Target: D-fructose 1,6-bisphosphatase from Acidianus

Target sequence: MLDFLNKVGEEASKYLFEIHDKKGIDEILGYHQGDTTRKADKLSEDYIFDLLSHSGYSFSFISEESEPKIKENSEYIAVIDPLDGSTNYITGIPWSSVSIAVFKKNNERKEYEQYAGVVAEVFGKNIYSYDHTGSYINKKKIERKNPINNIVLPYYNKTQLDIVGKIFSKLTNFKIRNLGSSSLDMILVCTGRAYLYFDIREKLRNVDIAASSGFCRELGIEPIDLRGNKIKISLKEVSVVPEVIVTSDEKFLKSIND

Starting binder sequence: GREERRLRARRLASIVEVQILAAKDFYSKNGDDDQLERAEKLLRRAKRARRRIARYERSDDDDDDEEDEIIEDLEKLLRLARKMREKLEKKRR

Folding the sequences together gives this model.
């Protein structure tokens, strides 16, 4: 599965890069699940479906720009964000990705479990992937690393300043970045290139974070909510994930929960 | 015209490669070394065809016969990859 997903991610991200400057790529095709569907989003989704459907793997699909495509007895569910950071992509900010998380049916438990996934940079060259053997950058296995800096990647509403103030009060000498791709922001934290990611806006969806969550978990970094609970990824439809916090600093996690 | 043919050739190469990678994954997990070796051979052929496309796209030469040969080889590889998939589906039952 891992080599297959690395190739699918590579192909989809290269396609998006090749077309990013073409006329009409920003054309609005409609609205889906409270968000704009652009030509770029739909073209990426269609290509990913084509690659996955002709693979020989038995997939059901949950994808941002389409209704769920559920097959009753499929061995796998693919949770897809065909273009994370689509506003960045359209405006020329080079921070967007393709995100695919695969869950495998456990026949004994009658449920789907995390299996493998990929997050592929559109403008960069890095492909992040995982399976039960670990997490990989460009097919090279990586180990969990301590953060090399104090960068914080915070996303919140103005009505949440009390909670944000509490979080920031537990930090010293930090720098804020707002880069605009949830999947790549989480990858930065889990590769030790940022310290803390949180999005508490109640606007993220399962498709935005499913693959990056898997990548982080295979490194021993668990995404959590404000109460310290593990994030559960819905496999029925595109759905809201109200709160996501990612850091490798266990002491910080304990301080939030107190 | 030509841009459309090049895009189709690239997409066909990608479809062929992902199908062979999926078959390779199955044969590796089931310990079928003979079929795994066959899948690896087909994968090398698919990668070689993709390199031919990339070289042709960078060339100023306009050789429709070479492009047609690459597409024909990729279609043959696709048929071989589909046969491998069909054997896999029978083994899963």
């Amino acid at each position: 599965m891992l080599d297959f997903l690395n190739k699918v991610g590579e192909e989809a991200s290269k396609y998006l890069f090749e077309i990013h400057d073409k006329k009409g790529i920003d054309e609005i095709l409609g609205y889906h699940q409270g968000d704009t569907t652009r030509k770029a989003d739909k073209l990426s989704e269609d290509y990913i479906f084509d690659l996955l459907s002709h693979s020989g793997y038995s997939f059901s699909f949950i994808s941002e720009e389409s209704e769920p495509k559920i097959k009753e007895n499929s061995e796998y569910i693919a949770v897809i964000d065909p273009l994370d950071g689509s506003t960045n992509y359209i405006t020329g900010i080079p921070w967007s990705s393709v995100s695919i998380a695969v869950f495998k049916k456990n026949n004994e438990r009658k449920e789907y479990e995390q299996y493998a996934g990929v997050v592929a940079e559109v403008f960069g060259k890095n492909i992040y992937s995982y399976d039960h053997t670990g997490s990989y950058i460009n097919k090279k296995k990586i180990e969990r690393k301590n953060p090399i800096n104090n960068i914080v990647l915070p996303y919140y509403n103005k009505t949440q300043l009390d909670i944000v103030g509490k979080i920031f009060s537990k930090l010293t000498n930090f720098k804020i970045r707002n880069l605009g791709s949830s999947s790549l922001d989480m990858i930065l934290v889990c590769t030790g290139r940022a310290y803390l990611y949180f999005d508490i806006r109640e606007k993220l969806r399962n498709v935005d974070i499913a693959a990056s969550s898997g990548f982080c978990r295979e490194l021993g970094i668990e995404p959590i909510d404000l109460r310290g609970n593990k994030i559960k990824i819905s496999l029925k439809e595109v759905s809201v994930v109200p709160e996501v916090i990612v850091t490798s600093d266990e002491k910080f996690l304990k301080s939030i929960n107190d | 015209g030509r841009e459309e043919r090049r895009l189709r050739a690239r997409r066909l190469a990608s479809i062929v490669e992902v199908q062979i990678l999926a078959a390779k994954d199955f044969y590796s997990k089931n310990g079928d070394d003979d079929q795994l070796e066959r899948a690896e051979k087909l994968l090398r052929r698919a990668k070689r065809a993709r390199r031919r496309i990339a070289r042709y796209e960078r060339s100023d030469d306009d050789d429709d016969d070479e492009e047609d040969e690459i597409i024909e080889d990729l279609e043959k590889l696709l048929r071989l990859a589909r046969k491998m998939r069909e054997k896999l589906e029978k083994k899963r039952r």

All structures and binding outcomes here were predicted by computation, and none was measured in an experiment.

## Trial 1

Leu21→Val + Asp25→Met, both in the binder's first helix, ranked far lower than the starting design, which was the initial baseline. Leu21 had rested against target Asp3, Phe4 and Lys7. Asp25 had hydrogen-bonded to the backbone of target Met1 and to Tyr57, while also lying against that tyrosine.

The variant could not be placed reliably on the target, so its contacts were unknown. Valine has a shorter reach than leucine, and methionine cannot reproduce the hydrogen bonding of a carboxylate. Either change could have been responsible, and neither was kept.

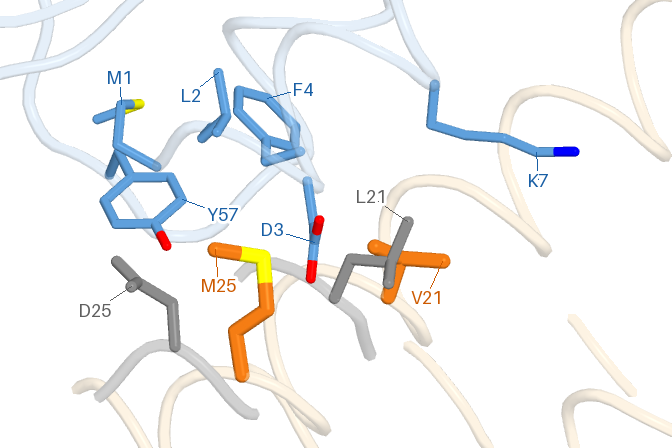
Leu21→Val + Asp25→Met near target Met1, Asp3, Phe4, Lys7 and Tyr57, with old side chains in gray, new ones in orange and target residues in blue. The close-ups each come from a single predicted structure, whose polar contacts are dashed; a bond that most other predictions lack is treated as absent in the text.

## Trial 2

Ile15→Leu, in the first helix, was predicted to stabilize the complex. The isoleucine had only grazed target Asp50, Leu51 and His54, whereas the leucine settled against Asp50 and His54. Nearby, binder Gln19 gave up its hydrogen bond to the backbone of target His54 and gained contact with Ser55, while binder Arg85 picked up a hydrogen bond to that same backbone.

Leucine is the same size as isoleucine but branches farther from the main chain, which probably placed its bulk closer to the target surface. It also generally suits a helix better. This variant became the baseline.

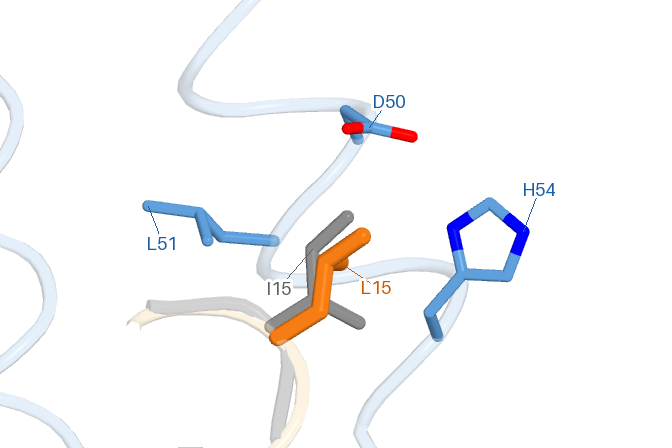
Ile15→Leu beside target Asp50, Leu51 and His54.

## Trial 3

The first-helix pair Arg10→His + Leu21→Phe was expected to hurt binding. Arg10 had formed a salt bridge with target Glu18, but the shorter, mostly neutral histidine merely brushed Tyr47. Phe21 still met target Asp3 and Lys7, yet lacked the leucine's contact with Phe4.

Binder Leu15 and Ala22 gained contact with target Leu51 and Phe4, respectively. However, binder Glu17 came close to the like-charged target Glu11, and binder Gln19 drew away from Ser55. The lost salt bridge and a poorer fit of the rigid ring were both plausible causes that this trial could not separate. The baseline stayed as it was.

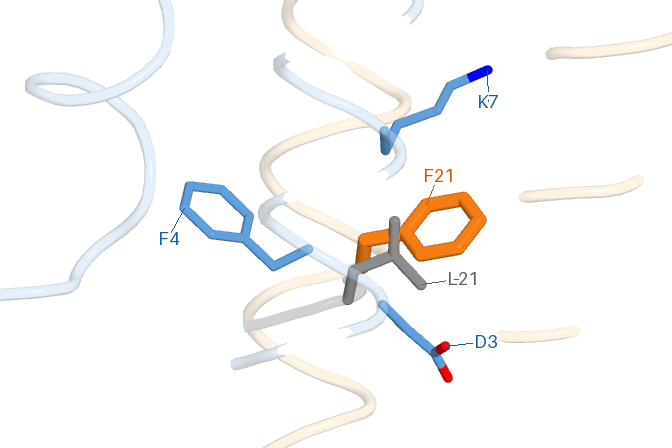
Leu21→Phe beside target Asp3, Phe4 and Lys7.

## Trial 4

With Arg45→Gln, the design ranked about level with the baseline. This position in the second helix made no lasting contact with the target as either arginine or glutamine. Removing a positive charge away from the interface apparently mattered little, and the mutation was not carried forward.

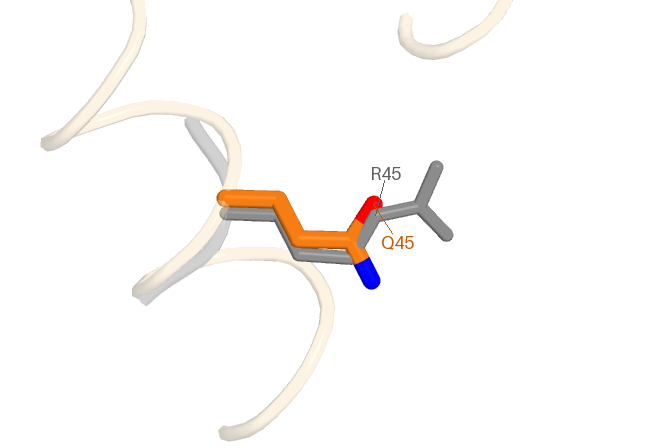
Arg45→Gln, with no target residue near enough to be drawn.

## Trial 5

Asp25→Glu was predicted to destabilize the complex severely. The aspartate had tied the first helix to the backbone of target Met1 and to Tyr57, and no trustworthy binding arrangement emerged for the glutamate variant.

Glutamate keeps the negative charge and adds just one methylene group, so charge alone was evidently not enough. The hydrogen bonds probably required the carboxylate to sit at aspartate's distance from the helix. This also suggested that losing Asp25 could have been sufficient to explain trial 1, although the effect of Val21 remained unknown. Asp25 was retained.

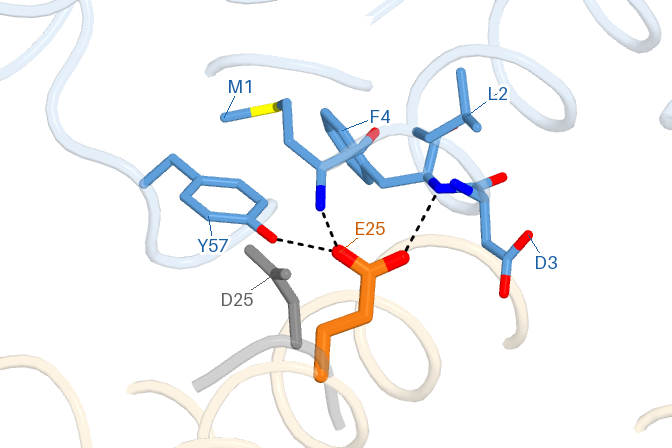
Asp25→Glu among target Met1, Leu2, Asp3, Phe4 and Tyr57.

## Trial 6

Ser14→Tyr ranked far below the baseline. In the first helix, the small serine had sat against target Glu11 and hydrogen-bonded to both Glu11 and Tyr47. The model gave no dependable placement for the tyrosine variant.

Both side chains carry a hydroxyl, but tyrosine holds it at the far end of a large ring. Most likely the ring found no room where the helix ran so close to the target, and its hydroxyl could not stand in for the serine's. The mutation was dropped.

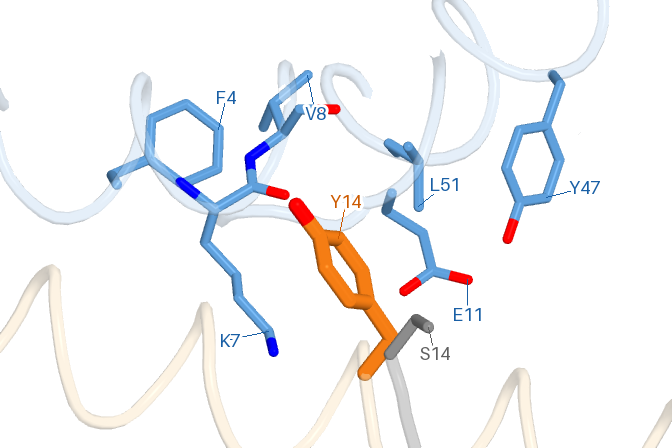
Ser14→Tyr surrounded by target Phe4, Lys7, Val8, Glu11, Tyr47 and Leu51.

## Trial 7

Gln19→Arg + Arg50→Ala was expected neither to help nor to hurt. In the first helix, Gln19 had lain against target His54 and Ser55, which the arginine only skimmed. In the second helix, binder Arg50 had formed a salt bridge with target Glu11 while sitting near the like-charged Lys7. Alanine removed both the attraction and the repulsion.

Elsewhere, binder Leu15 gained contact with target Leu51, and Val18 with Lys7. Binder Arg85 and Arg92 lost their hydrogen bonds to the backbones of target His54 and Gly56, respectively. Gains and losses may have cancelled, so neither mutation could be called neutral on its own. Neither was adopted.

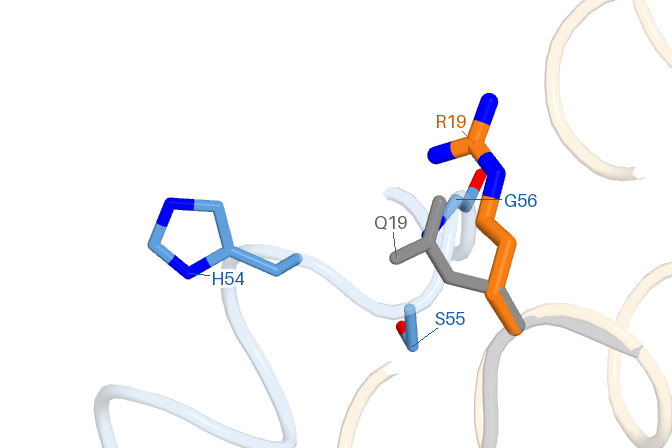
Gln19→Arg next to target His54, Ser55 and Gly56.

## Trial 8

Val18→Met was expected to hurt binding badly. Val18, in the first helix, had nestled against target Phe4 and Leu51, a hydrophobic patch well matched to a compact nonpolar side chain. With methionine, the binder's position on the target became too uncertain to read any contacts.

Methionine is also nonpolar, so the likely problem was shape: its longer chain may have overfilled the space and held the helix away from the target. The baseline kept Val18.

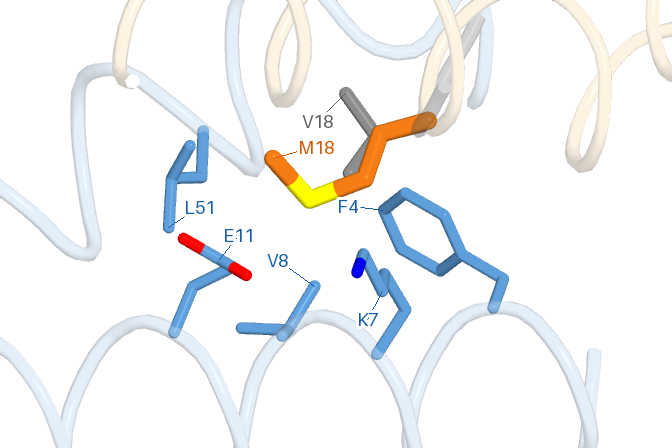
Val18→Met facing target Phe4, Lys7, Val8, Glu11 and Leu51.

## Trial 9

Leu15→Ser lowered the design's ranking. The leucine had covered target Asp50 and His54, while the serine made only a glancing contact with Leu51. Binder Gln19 also lost touch with target Ser55. A hydrogen bond from binder Arg11 to target Tyr15 and a contact between binder Val18 and target Lys7 appeared, but did not make up the difference.

Together with trial 2, this suggested that position 15 needed nonpolar bulk that actually reached the target. Serine was too small, and isoleucine seemed to carry its bulk in a less useful place. Leu15 remained.

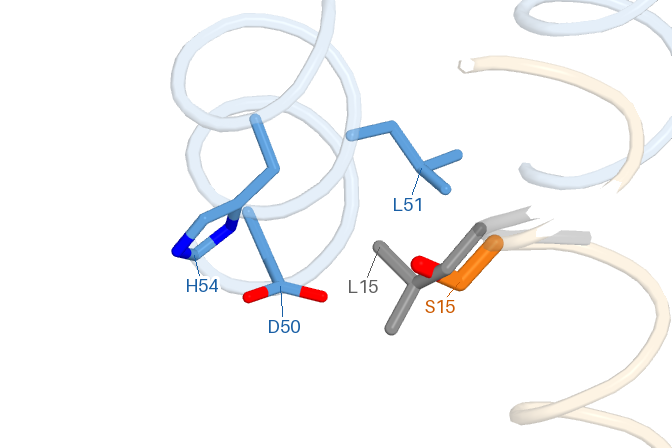
Leu15→Ser beside target Asp50, Leu51 and His54.

## Trial 10

Arg50→Glu + Ala54→Asp, both in the binder's second helix, was predicted to make the complex more stable. Reversing the charge at position 50 swapped its partners: the glutamate formed a salt bridge with target Lys7 and now had target Glu11 as its like-charged neighbor. Position 54 had no persistent target contact before or after. Binder Arg11 gained a hydrogen bond to target Tyr15, and binder Leu15 extended its contact to Leu51.

Pairing with Lys7 may have been more favorable than pairing with Glu11, or the added negative charge may have steadied this arginine-rich helix. Neither mutation was tried alone, so the gain belonged to the pair. Both entered the new baseline.

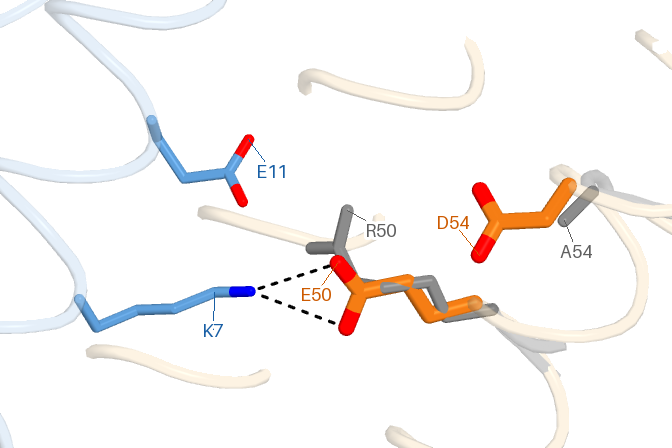
Arg50→Glu + Ala54→Asp, shown with target Lys7 and Glu11.

## Trial 11

Leu7→Arg left the ranking essentially unchanged. Early in the first helix, Leu7 had leaned on target Tyr15. The arginine lost that contact and lay near target Lys22, another positive charge.

Both changes looked unfavorable, so the contacts did not explain the result. The position may simply have been peripheral enough to tolerate them. The baseline retained leucine.

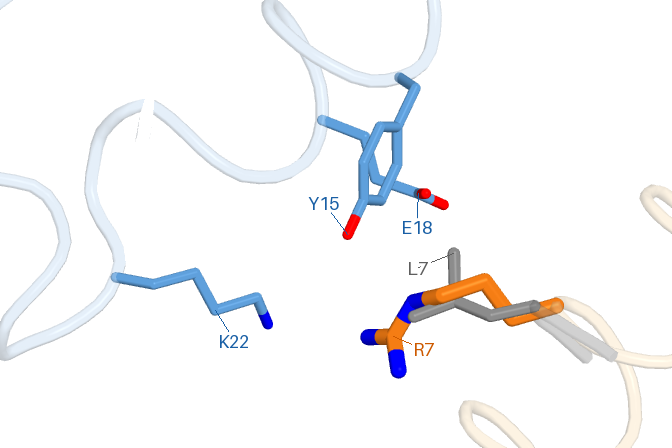
Leu7→Arg near target Tyr15, Glu18 and Lys22.

## Trial 12

The prediction for Arg11→Val was a less stable complex. From the first helix, Arg11 had lain along target Tyr47 and donated a hydrogen bond to Tyr15. Valine preserved contact with Tyr47 but had no polar group to offer Tyr15.

Arginine probably suited this site because it combines a long aliphatic stem with a hydrogen-bonding tip, serving both tyrosines. Valine's weaker preference for helices may have added to the cost. The mutation was set aside.

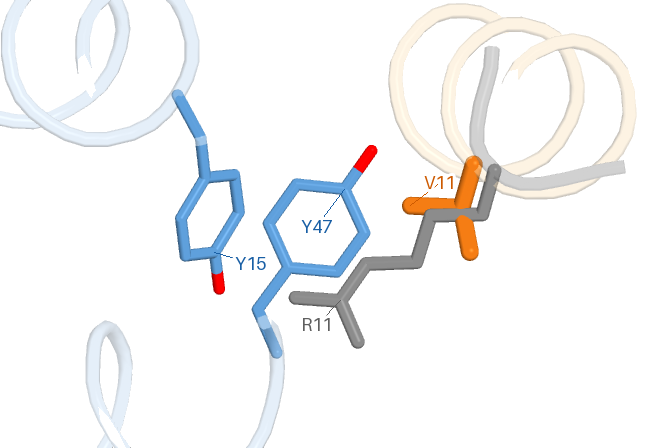
Arg11→Val alongside target Tyr15 and Tyr47.

## Trial 13

Asp25→Trp ranked much lower than the baseline. The variant had no credible modelled position on the target, so no new contacts could be assigned. A bulky indole could hardly have reproduced the aspartate's hydrogen bonds to the backbone of target Met1 and to Tyr57, and may have crowded the site.

Glutamate, tryptophan and methionine (the last alongside Leu21→Val) had now all been predicted to hurt greatly here. The simplest reading was that the site needed a short side chain with precisely placed hydrogen-bond acceptors. Asp25 stayed.

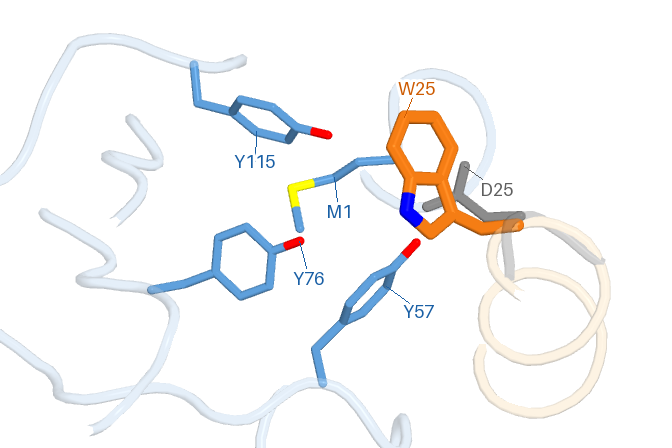
Asp25→Trp, with the variant laid onto the baseline's pose, near target Met1, Tyr57, Tyr76 and Tyr115.

## Trial 14

For Glu17→Gln + Arg92→Gln, predicted stability was much the same as the baseline's. In the first helix, Glu17 had rested against target Lys7 and formed a salt bridge with it. Glutamine stayed against the lysine and made a hydrogen bond instead. At the end of the third helix, Arg92 had only lightly contacted target Gly56 and Glu75, and glutamine kept the faint contact with Gly56. Binder Lys29 also came near the like-charged target Lys104.

A neutral hydrogen bond seemed able to replace the salt bridge at position 17, at least in this combination. Neither mutation was carried forward.

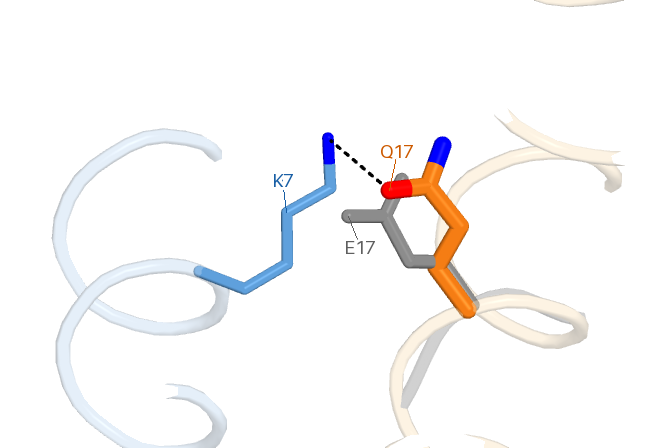
Glu17→Gln beside target Lys7.

## Final design

The best design overall was the baseline set in trial 10, carrying Ile15→Leu + Arg50→Glu + Ala54→Asp. It ranked far higher than the starting design, and its interface was predicted with confidence.

Final binder sequence: GREERRLRARRLASLVEVQILAAKDFYSKNGDDDQLERAEKLLRRAKRAERRIDRYERSDDDDDDEEDEIIEDLEKLLRLARKMREKLEKKRR

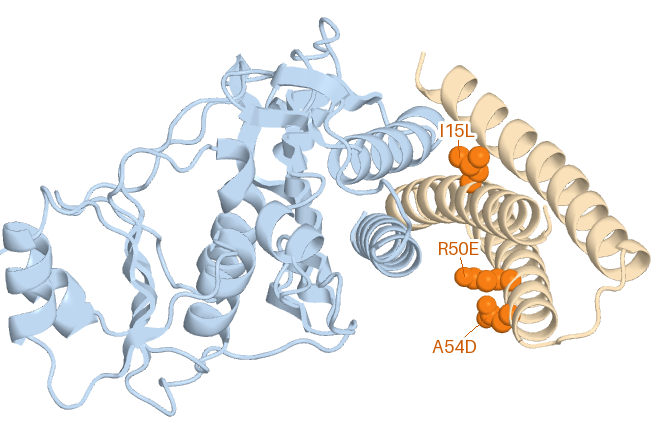
The whole final complex, with the target in pale blue, the binder in pale orange and side chains that differ from the start as orange spheres.

## What this target wants from a binder

The predictions favored a closely fitted first helix carrying most of the interface. Its most sensitive binder positions held small side chains: Ser14 hydrogen-bonding to target Glu11 and Tyr47, Val18 against Phe4 and Leu51, and Asp25 hydrogen-bonding to the Met1 backbone and Tyr57. Every larger replacement tried at these positions was predicted to hurt severely, even when it preserved charge or nonpolar character.

Around that core, the predictions favored leucine at binder position 15, covering target Asp50, Leu51 and His54, over isoleucine or serine. At position 11 they preferred a long hydrogen-bond donor to valine, to engage both target Tyr15 and Tyr47. Binder Leu21 lay against target Asp3, Phe4 and Lys7, though it was never changed alone. In the second helix, the acidic pair Glu50 and Asp54 was favored, with Glu50 bridging to target Lys7.

Binder position 7 and position 45 appeared tolerant, as did 17 and 92 when changed together. The changes the predictions most disfavored were added bulk at 14, 18 or 25, followed by those that removed Leu15's nonpolar contact or Arg11's polar reach.